Redesigning a minibinder against an Actinomycetes ribosome-associated protein

A tryptophan at the very end of the chain is the most distinctive residue of this binding site. It belongs to the target, a ribosome-associated protein from Actinomycetes (possibly a single domain of it), and the binder is a 92-residue minibinder.

Target sequence: MAMFGRRRKESQSAGPVPVDVPIRDESIRLGQFLKLANLVDSGAEAKPVIADGLVKVNGEVDTRRGRQLHVGDVVELQGQAARVAHGDVPDNLPW

Starting binder: SNLWKIRLRKVLKQAKKQFKKFKEALEKGAEDEALDAEDFLIELLIRAAKILKKNDKGKLEEFSELYIEAYYKNFSVETLEAMIEFLKEVVQ

Co-folded model of the target and the binder:
Amino acid sequence: MAMFGRRRKESQSAGPVPVDVPIRDESIRLGQFLKLANLVDSGAEAKPVIADGLVKVNGEVDTRRGRQLHVGDVVELQGQAARVAHGDVPDNLPW
Amino acid sequence: SNLWKIRLRKVLKQAKKQFKKFKEALEKGAEDEALDAEDFLIELLIRAAKILKKNDKGKLEEFSELYIEAYYKNFSVETLEAMIEFLKEVVQ
């Protein structure tokens, strides 16, 4: 009974529900997507969180800021998740 | 009256330097250098927009449209260049 529950990886059953974040292009780099999805405030924040292994792409840690993401990819940071989606980018300007 | 253009010229000088670094890093495949230069360049372009916000709403509106296009195209070399060229015109 409990043995099957322990064999299953926690990430499969406990993952946060991703929020869809649209891109217009075919891909986006991981560091830019963290900013676009408001998972970080700036590229200066994105660099250390990625390098320190705090970011997962499709359930696996990825330390490459330049990792190309495509529609359907899911990024997790600190209990929040975002999915790359197809669509128009929101009009929120940083000024 | 022209003090804000002096400030904008200083920001633009830094932005042109980072854009050159970005392009050179891309050419030689230095991914981390390119990402660092791109991040700093985008920050400088945002700083330029804040100067325009305080001083020239018409130019801010035009710059904002260029930023939105760059955002949609994942800040391609072409779209970053368009923003820098616009700022060059503004500070003249």

All structures and binding changes here come from computer prediction, and none has been measured in the lab.

The starting binder meets the target with its second and third helices. On helix 2, Asp32, Asp36, Glu38 and Asp39 face a positively charged patch made of the target's Arg29, Lys35, Lys47 and Arg65. Further along, binder residues Ile46, Ala49, Lys53, Leu60, Phe63, Ser64 and Tyr67 surround the target's terminal Trp95. Substitutions are always in the binder, and each trial is built on and compared with the best design so far, which I call the parent.

Trial 1 changes leucine 35 to arginine and isoleucine 42 to tryptophan, and the complex is predicted to form less readily. In the parent, Leu35 rests against target Arg65, while Ile42 only grazes target Gln32 and Lys35. The variant cannot be placed reliably, so its contacts are unknown. An added positive charge beside Arg65 could be repelled, and the tryptophan could be too large, but the trial doesn't separate the two. Neither is kept.

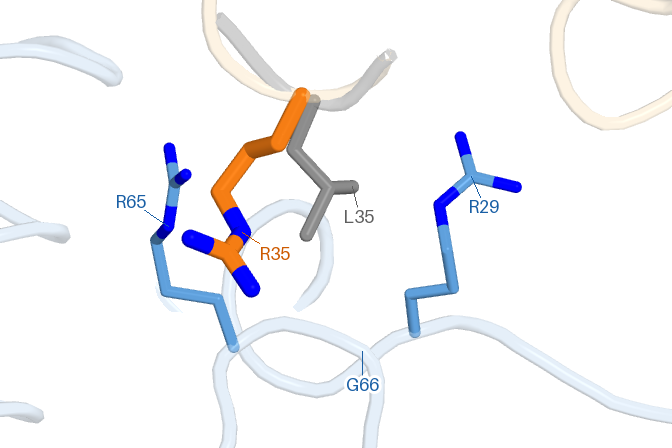
Leucine 35 to arginine, overlaid on the parent's pose near target Arg29, Arg65 and Gly66, with the old side chain gray, the new one orange and target residues blue. Throughout, dashed lines are the polar contacts of just the one model drawn; the discussion ignores those that don't recur across predictions.

Trial 2, glutamate 38 to glutamine with asparagine 74 to glutamine, is predicted to be about equivalent to the parent. Position 38 trades a salt bridge with target Arg29 for a hydrogen bond to target Gln32. In a binder loop, the longer Gln74 reaches a surface that Asn74 only skims, hydrogen bonding with the target's Asp25, Ser27 and Gln32 and lying against its Ile28. Elsewhere, binder Phe63 loses contact with target Trp95. The gains and losses may cancel, and the parent stays.

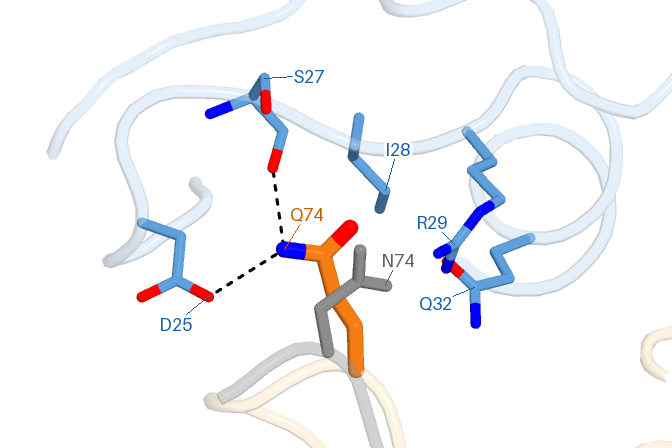
Asparagine 74 to glutamine, with target Asp25, Ser27, Ile28 and Gln32.

In trial 3, the computed binding call for alanine 49 to glycine and tyrosine 72 to arginine is no real change. Without its methyl group, position 49 hardly reaches target Trp95. Arg72, on helix 3, keeps the tyrosine's contact with target Arg24 and adds a salt bridge to target Asp91, though the like charge of Arg24 may offset that benefit. The parent is retained.

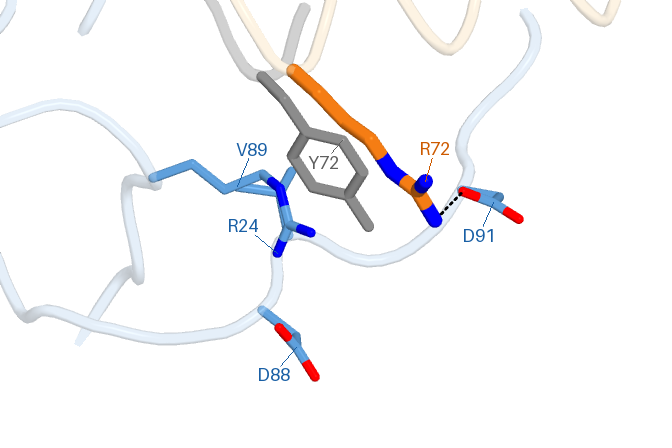
Tyrosine 72 to arginine, with target Arg24, Asp88, Val89 and Asp91.

Upon changing leucine 35 to tryptophan and asparagine 74 to glutamine in trial 4, the complex is predicted to form more readily. Where the leucine touches only target Arg65, Trp35 spreads across the target's Arg29, Arg65 and Gly66. A broad aromatic ring suits arginines, whose flat charged ends can lie against it. Gln74 again meets target Ile28, bonds to the backbone of target Ser27, and uses its own backbone to bond to target Gln32. Since Gln74 brings no net gain in trial 2, the tryptophan looks the likelier contributor, although neither is tested alone. Both go into the new parent.

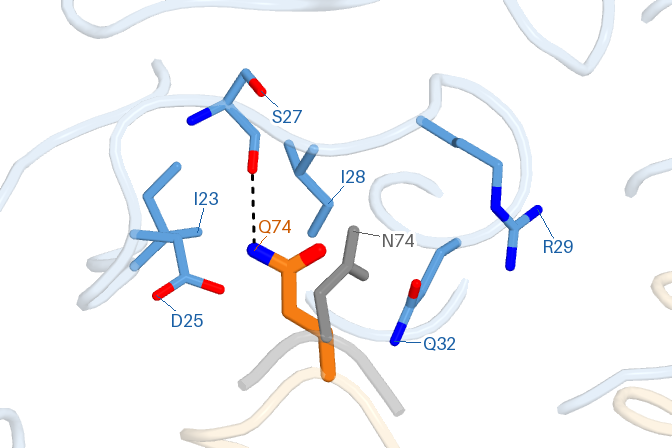
Asparagine 74 to glutamine, among target Ser27, Ile28, Arg29 and Gln32.

Trial 5 sets aspartate 36 to asparagine and tyrosine 71 to aspartate against the parent, and predicted binding is far weaker. The parent's Asp36 forms salt bridges with target Lys47 and Arg65, and its Tyr71 leans on target Leu36. No dependable arrangement emerges for the variant. Plausibly it removes a charge where the target offers partners and adds one beside a hydrophobic side chain. Both substitutions are dropped.

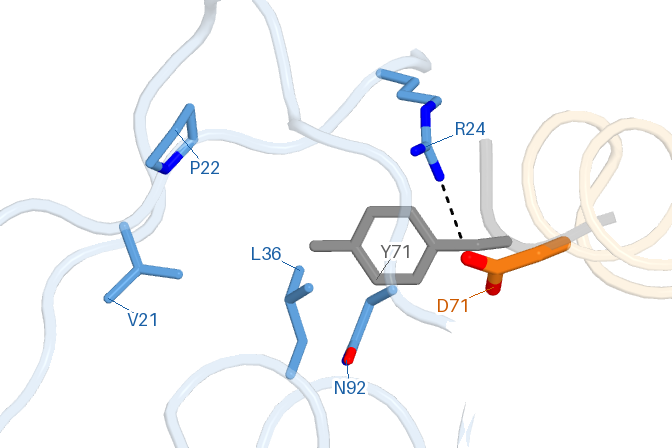
Tyrosine 71 to aspartate, with target Arg24, Leu36 and Asn92.

For trial 6, aspartate 39 to threonine and lysine 50 to valine, the predicted binding call is a large loss. Asp39 pairs with target Lys35 and Arg65 and sits against target Gly43, whereas Lys50 merely brushes the target's tail. The variant's position is uncertain, but losing the well-connected acid seems the likelier cause. The parent stands.

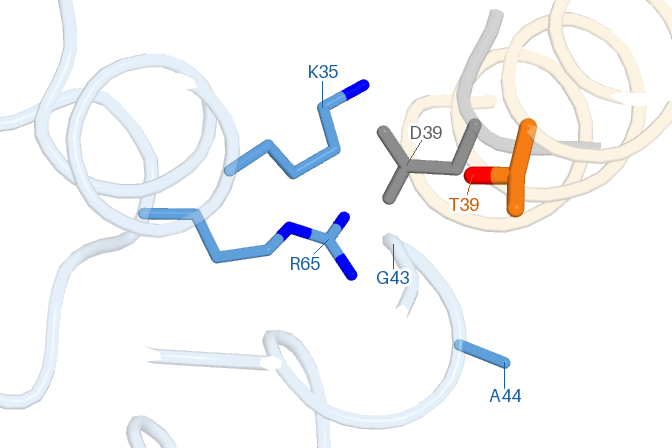
Aspartate 39 to threonine, with target Lys35, Gly43, Ala44 and Arg65.

With aspartate 36 to tyrosine, glutamate 38 to tryptophan and lysine 50 to methionine in trial 7, the complex is expected to form far less readily. Acids that pair with the target's Lys47, Arg65 and Arg29 give way to large neutral rings. Lost charge and crowding are both reasonable explanations, and there is no trustworthy structure to decide between them. Nothing carries forward.

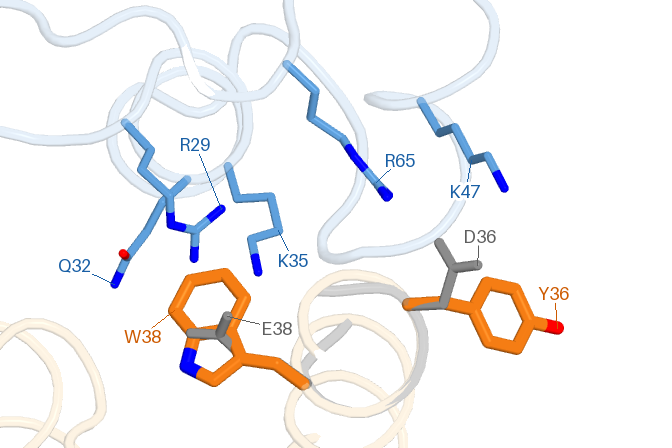
Aspartate 36 to tyrosine and glutamate 38 to tryptophan, overlaid on the parent's pose near target Arg29, Lys47 and Arg65.

Trial 8, aspartate 32 to tryptophan with tyrosine 71 to valine, is modelled as weaker than the parent. Asp32 holds target Arg65 through both a salt bridge and a backbone hydrogen bond, and tryptophan cannot supply the charge. Valine may also be too short to reach target Leu36 as Tyr71 does. This is inference, since the variant finds no convincing placement, and the pair is discarded.

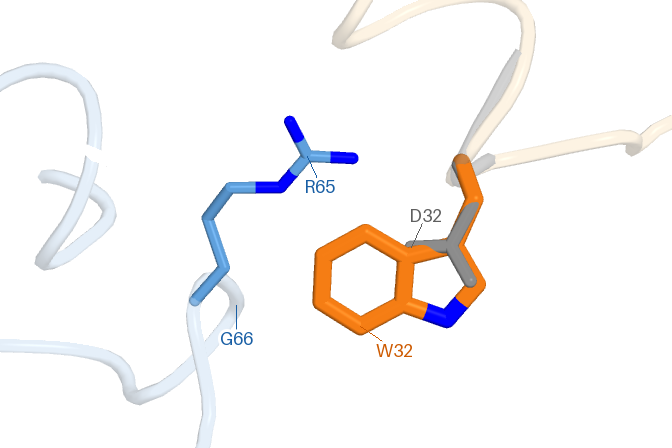
Aspartate 32 to tryptophan, overlaid on the parent's pose beside target Arg65 and Gly66.

The computed call in trial 9, for glutamine 74 to valine and phenylalanine 75 to leucine, is essentially no change. Val74 gives up the glutamine's hydrogen bonds and simply touches target Asp25, while position 75 has no lasting contact either way. Binder Ser64 gains contact with target Trp95. The loop's hydrogen bonds appear dispensable in this setting, but the parent stays, with Gln74.

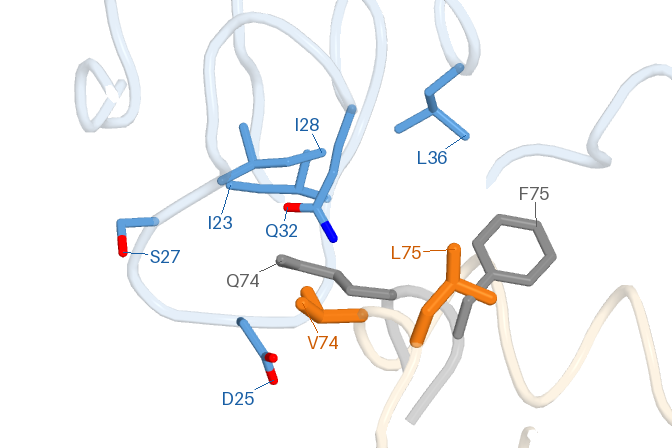
Glutamine 74 to valine and phenylalanine 75 to leucine, with target Asp25, Ser27, Ile28 and Gln32.

Upon changing aspartate 39 to asparagine and phenylalanine 63 to methionine in trial 10, the modelled complex forms far less readily. Asparagine has nearly the shape of aspartate but cannot form its salt bridges to target Lys35 and Arg65, which suggests that the charge matters. However, the Phe63 ring beside target Trp95 is lost too, and the variant's geometry is too uncertain to apportion the damage. Neither is adopted.

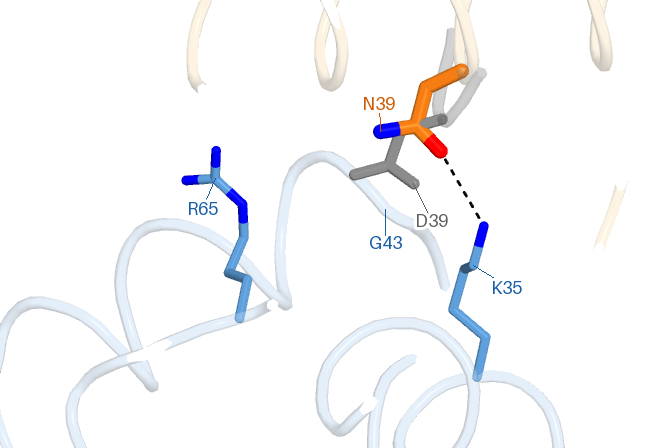
Aspartate 39 to asparagine, with target Lys35, Gly43 and Arg65.

Trial 11 combines aspartate 36 to tryptophan, phenylalanine 63 to tryptophan and phenylalanine 75 to tyrosine, and versus the parent it is predicted to be far weaker. No reliable complex results. As in trials 5 and 7, the acid facing target Lys47 and Arg65 is gone, and a larger ring at position 63 might also crowd target Trp95. The parent is unchanged.

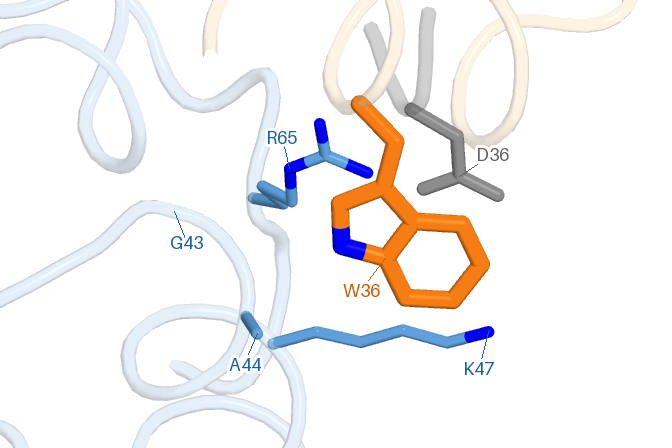
Aspartate 36 to tryptophan, with target Gly43, Ala44, Lys47 and Arg65.

In trial 12, the predicted binding call for glutamate 38 to glutamine, glutamate 43 to aspartate and tyrosine 71 to glutamine is a gain. Gln38 holds target Arg29 by a hydrogen bond in place of the salt bridge. Position 43 stays at the fringe, near target Ser42 and Ala44, and Gln71 touches target Leu36 more lightly than the tyrosine does. These contacts don't explain the improvement. All three substitutions enter the parent.

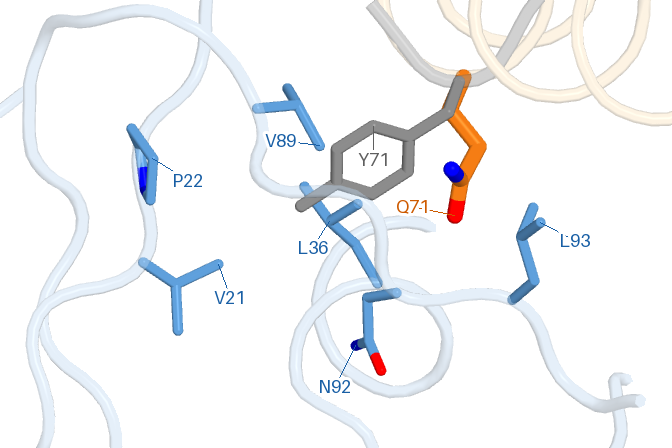
Tyrosine 71 to glutamine, with target Leu36, Val89, Asn92 and Leu93.

Trial 13 repeats alanine 49 to glycine and tyrosine 72 to arginine on this parent, and the complex is predicted to form more readily. Arg72 again bridges to target Asp91 while lying against target Arg24 and Val89. Gly49 has little contact with target Trp95, and binder Ile46 loses its own. Meanwhile, binder Gln71 settles against target Leu36 and hydrogen bonds to the backbone of target Pro90. The same pair is neutral in trial 3, so its value seems to depend on the background, perhaps on having glutamine next door. Both are kept.

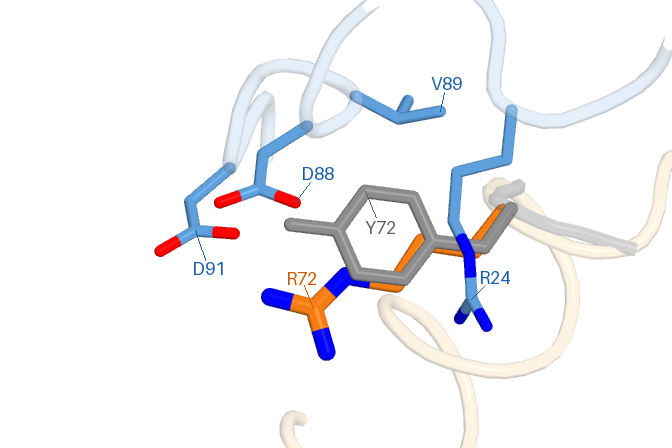
Tyrosine 72 to arginine, beside target Arg24, Val89 and Asp91.

Trial 14, leucine 60 to valine and serine 76 to proline, is computed to be about level with the parent. The smaller Val60 still reaches target Trp95, and binder Ile46 regains contact with that ring. Loop position 76 makes no consistent target contact as either residue. Position 60 seems to tolerate a shorter hydrophobic side chain, but the parent stays.

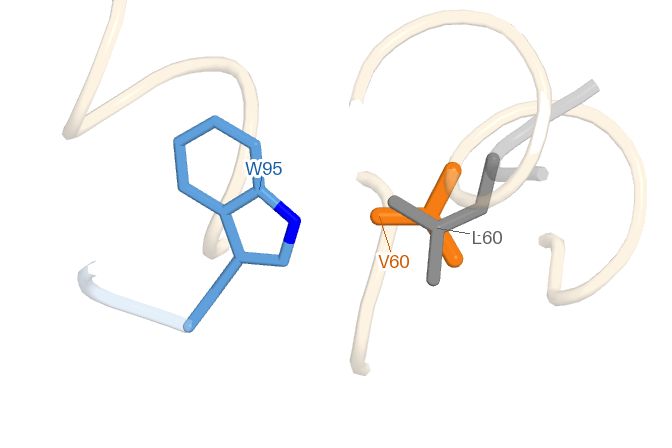
Leucine 60 to valine, with target Trp95.

For leucine 60 to valine and glutamine 71 to arginine, in trial 15, the predicted call is no appreciable change. Val60 behaves as before. Arg71 keeps the contacts with target Leu36, Val89 and Pro90 and adds a hydrogen bond to the backbone of target Asn92, but binder Arg72 loses its salt bridge to target Asp91. That may be an even trade, and neither substitution is taken up.

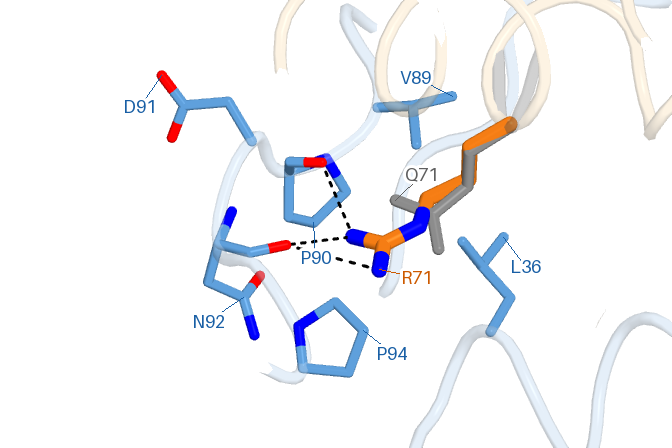
Glutamine 71 to arginine, with target Leu36, Val89, Pro90 and Asn92.

Upon changing aspartate 32 to glutamate and isoleucine 46 to threonine in trial 16, the complex is expected to form more readily. Glu32 preserves the salt bridge and backbone hydrogen bond to target Arg65, and Thr46 sits against target Pro94 as the isoleucine does. Binder Gln71 loses touch with target Val89. The longer acid might reach Arg65 more comfortably, but the contacts give no clear reason for the gain. This variant becomes the parent.

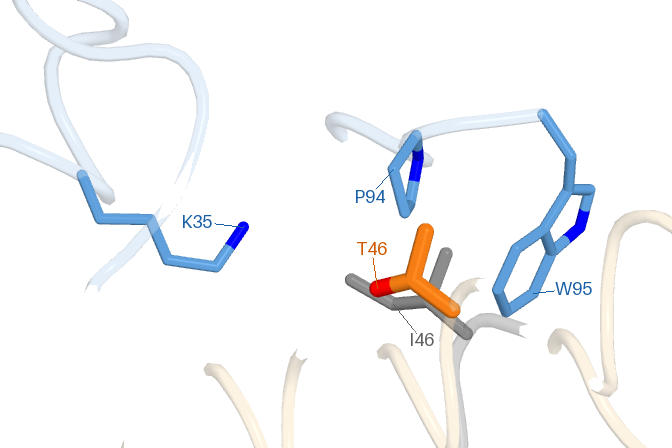
Isoleucine 46 to threonine, with target Lys35, Pro94 and Trp95.

Trial 17 brings aspartate 43 to threonine, serine 64 to tryptophan and glutamine 74 to leucine, and predicted binding is far weaker than the parent's. Trp64 still touches target Leu93 but lacks the serine's hydrogen bond to target Trp95. Leu74 retains only the contact with target Ile28. Thr43 now lies against target Gly43, while binder Asp39 leaves the target's Gly43 and Arg65 for its Lys35, close to the like charge of its Glu45. Since trial 9 tolerates losing the hydrogen bonds at position 74, I suspect the bulk at 64 or the displaced Asp39. None is kept.

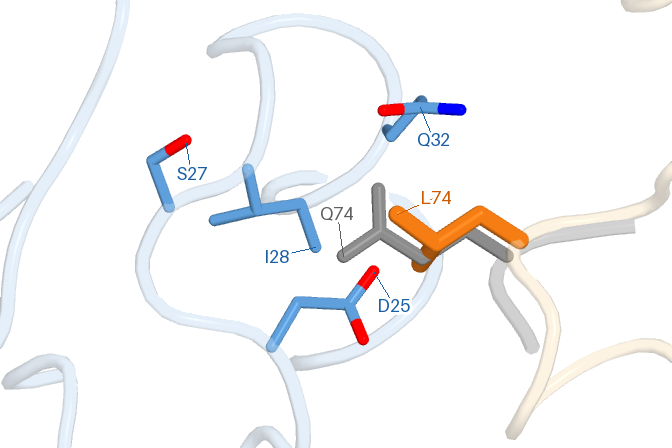
Glutamine 74 to leucine, with target Asp25, Ser27, Ile28 and Gln32.

In trial 18, the computed binding call for aspartate 39 to alanine, phenylalanine 63 to methionine and isoleucine 68 to proline is a large loss. Ala39 stays against target Gly43 but forfeits the salt bridges, which in this parent run to target Arg29 and Arg65. Met63 still meets target Trp95. Pro68 keeps target Leu93, loses target Asp91 and may distort helix 3, since proline lacks the backbone NH that a helix uses. Any of these could contribute, and the parent stands.

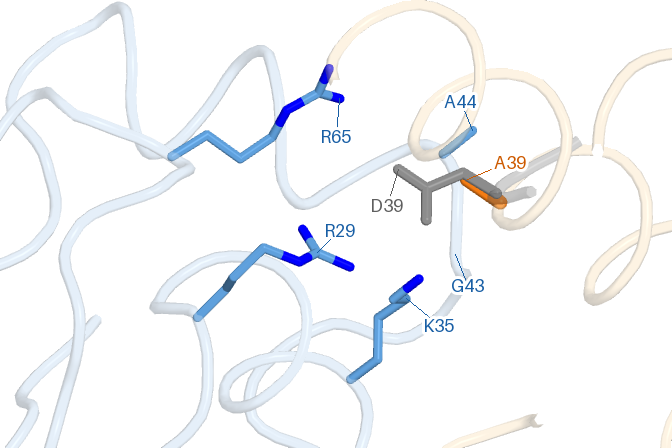
Aspartate 39 to alanine, with target Arg29, Lys35, Gly43 and Arg65.

With aspartate 43 to lysine and tyrosine 67 to arginine in trial 19, the complex is predicted to form less readily. Lys43 remains marginal near target Gly43, and Arg67 runs along the target's Leu93, Pro94 and Trp95 as the tyrosine does. Binder Asp39 gains a salt bridge to target Lys35 but leaves target Gly43, and binder Gln71 comes off target Leu36. Arginine is probably a poorer match for the hydrophobic tail, and extra positive charge may be unwelcome near the basic patch. Both are dropped.

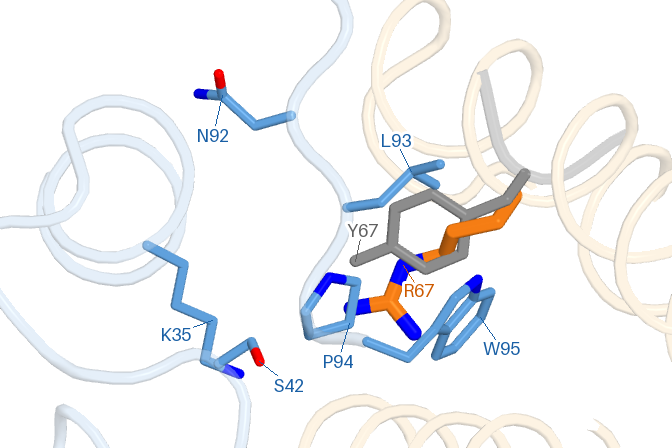
Tyrosine 67 to arginine, with target Lys35, Leu93, Pro94 and Trp95.

The best design overall is the one from trial 16, which is predicted to bind far better than the start and has a confidently modelled interface. Its new residues are Glu32, Trp35, Gln38, Asp43, Thr46, Gly49, Gln71, Arg72 and Gln74.

Final binder: SNLWKIRLRKVLKQAKKQFKKFKEALEKGAEEEAWDAQDFLIDLLTRAGKILKKNDKGKLEEFSELYIEAQRKQFSVETLEAMIEFLKEVVQ

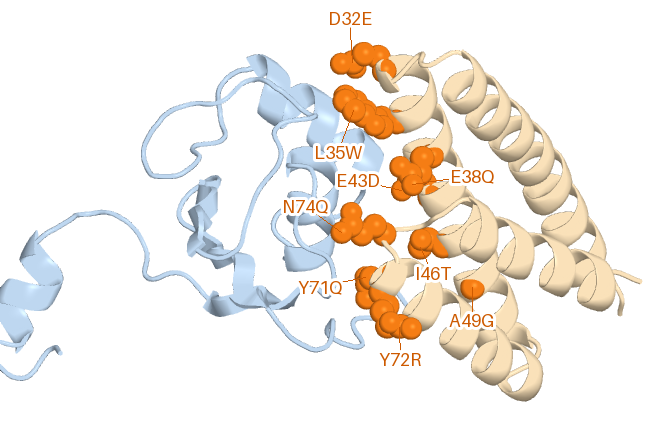
The whole final complex, with the target pale blue, the binder pale orange and the side chains that differ from the start as orange spheres.

What the predictions favor most consistently is an acidic face on binder helix 2, opposite the target's Arg29, Lys47 and Arg65. That means aspartate at 36 and 39 and an acid at 32, where the best design has glutamate. Every variant lacking Asp36 or Asp39 fares far worse, although each also carries other substitutions. Position 38 can be a neutral hydrogen-bonding glutamine, and tryptophan at 35 appears to suit the neighboring target arginines.

Around the target's Leu93, Pro94 and Trp95, the favored designs keep a mostly hydrophobic cradle on helix 3: leucine or valine at 60, aromatic rings at 63 and 67, and isoleucine at 68, with a small hydrogen-bonding serine at 64. Beyond it, long polar side chains do well, with glutamine at 71 and 74 and arginine at 72, though these positions are more forgiving and depend on context. The predictions argue against neutralizing the central acids and, less firmly because the substitutions come in groups, against positive charge at 35, 43 or 67, large rings at 42 or 64, an acid at 71 and proline within helix 3.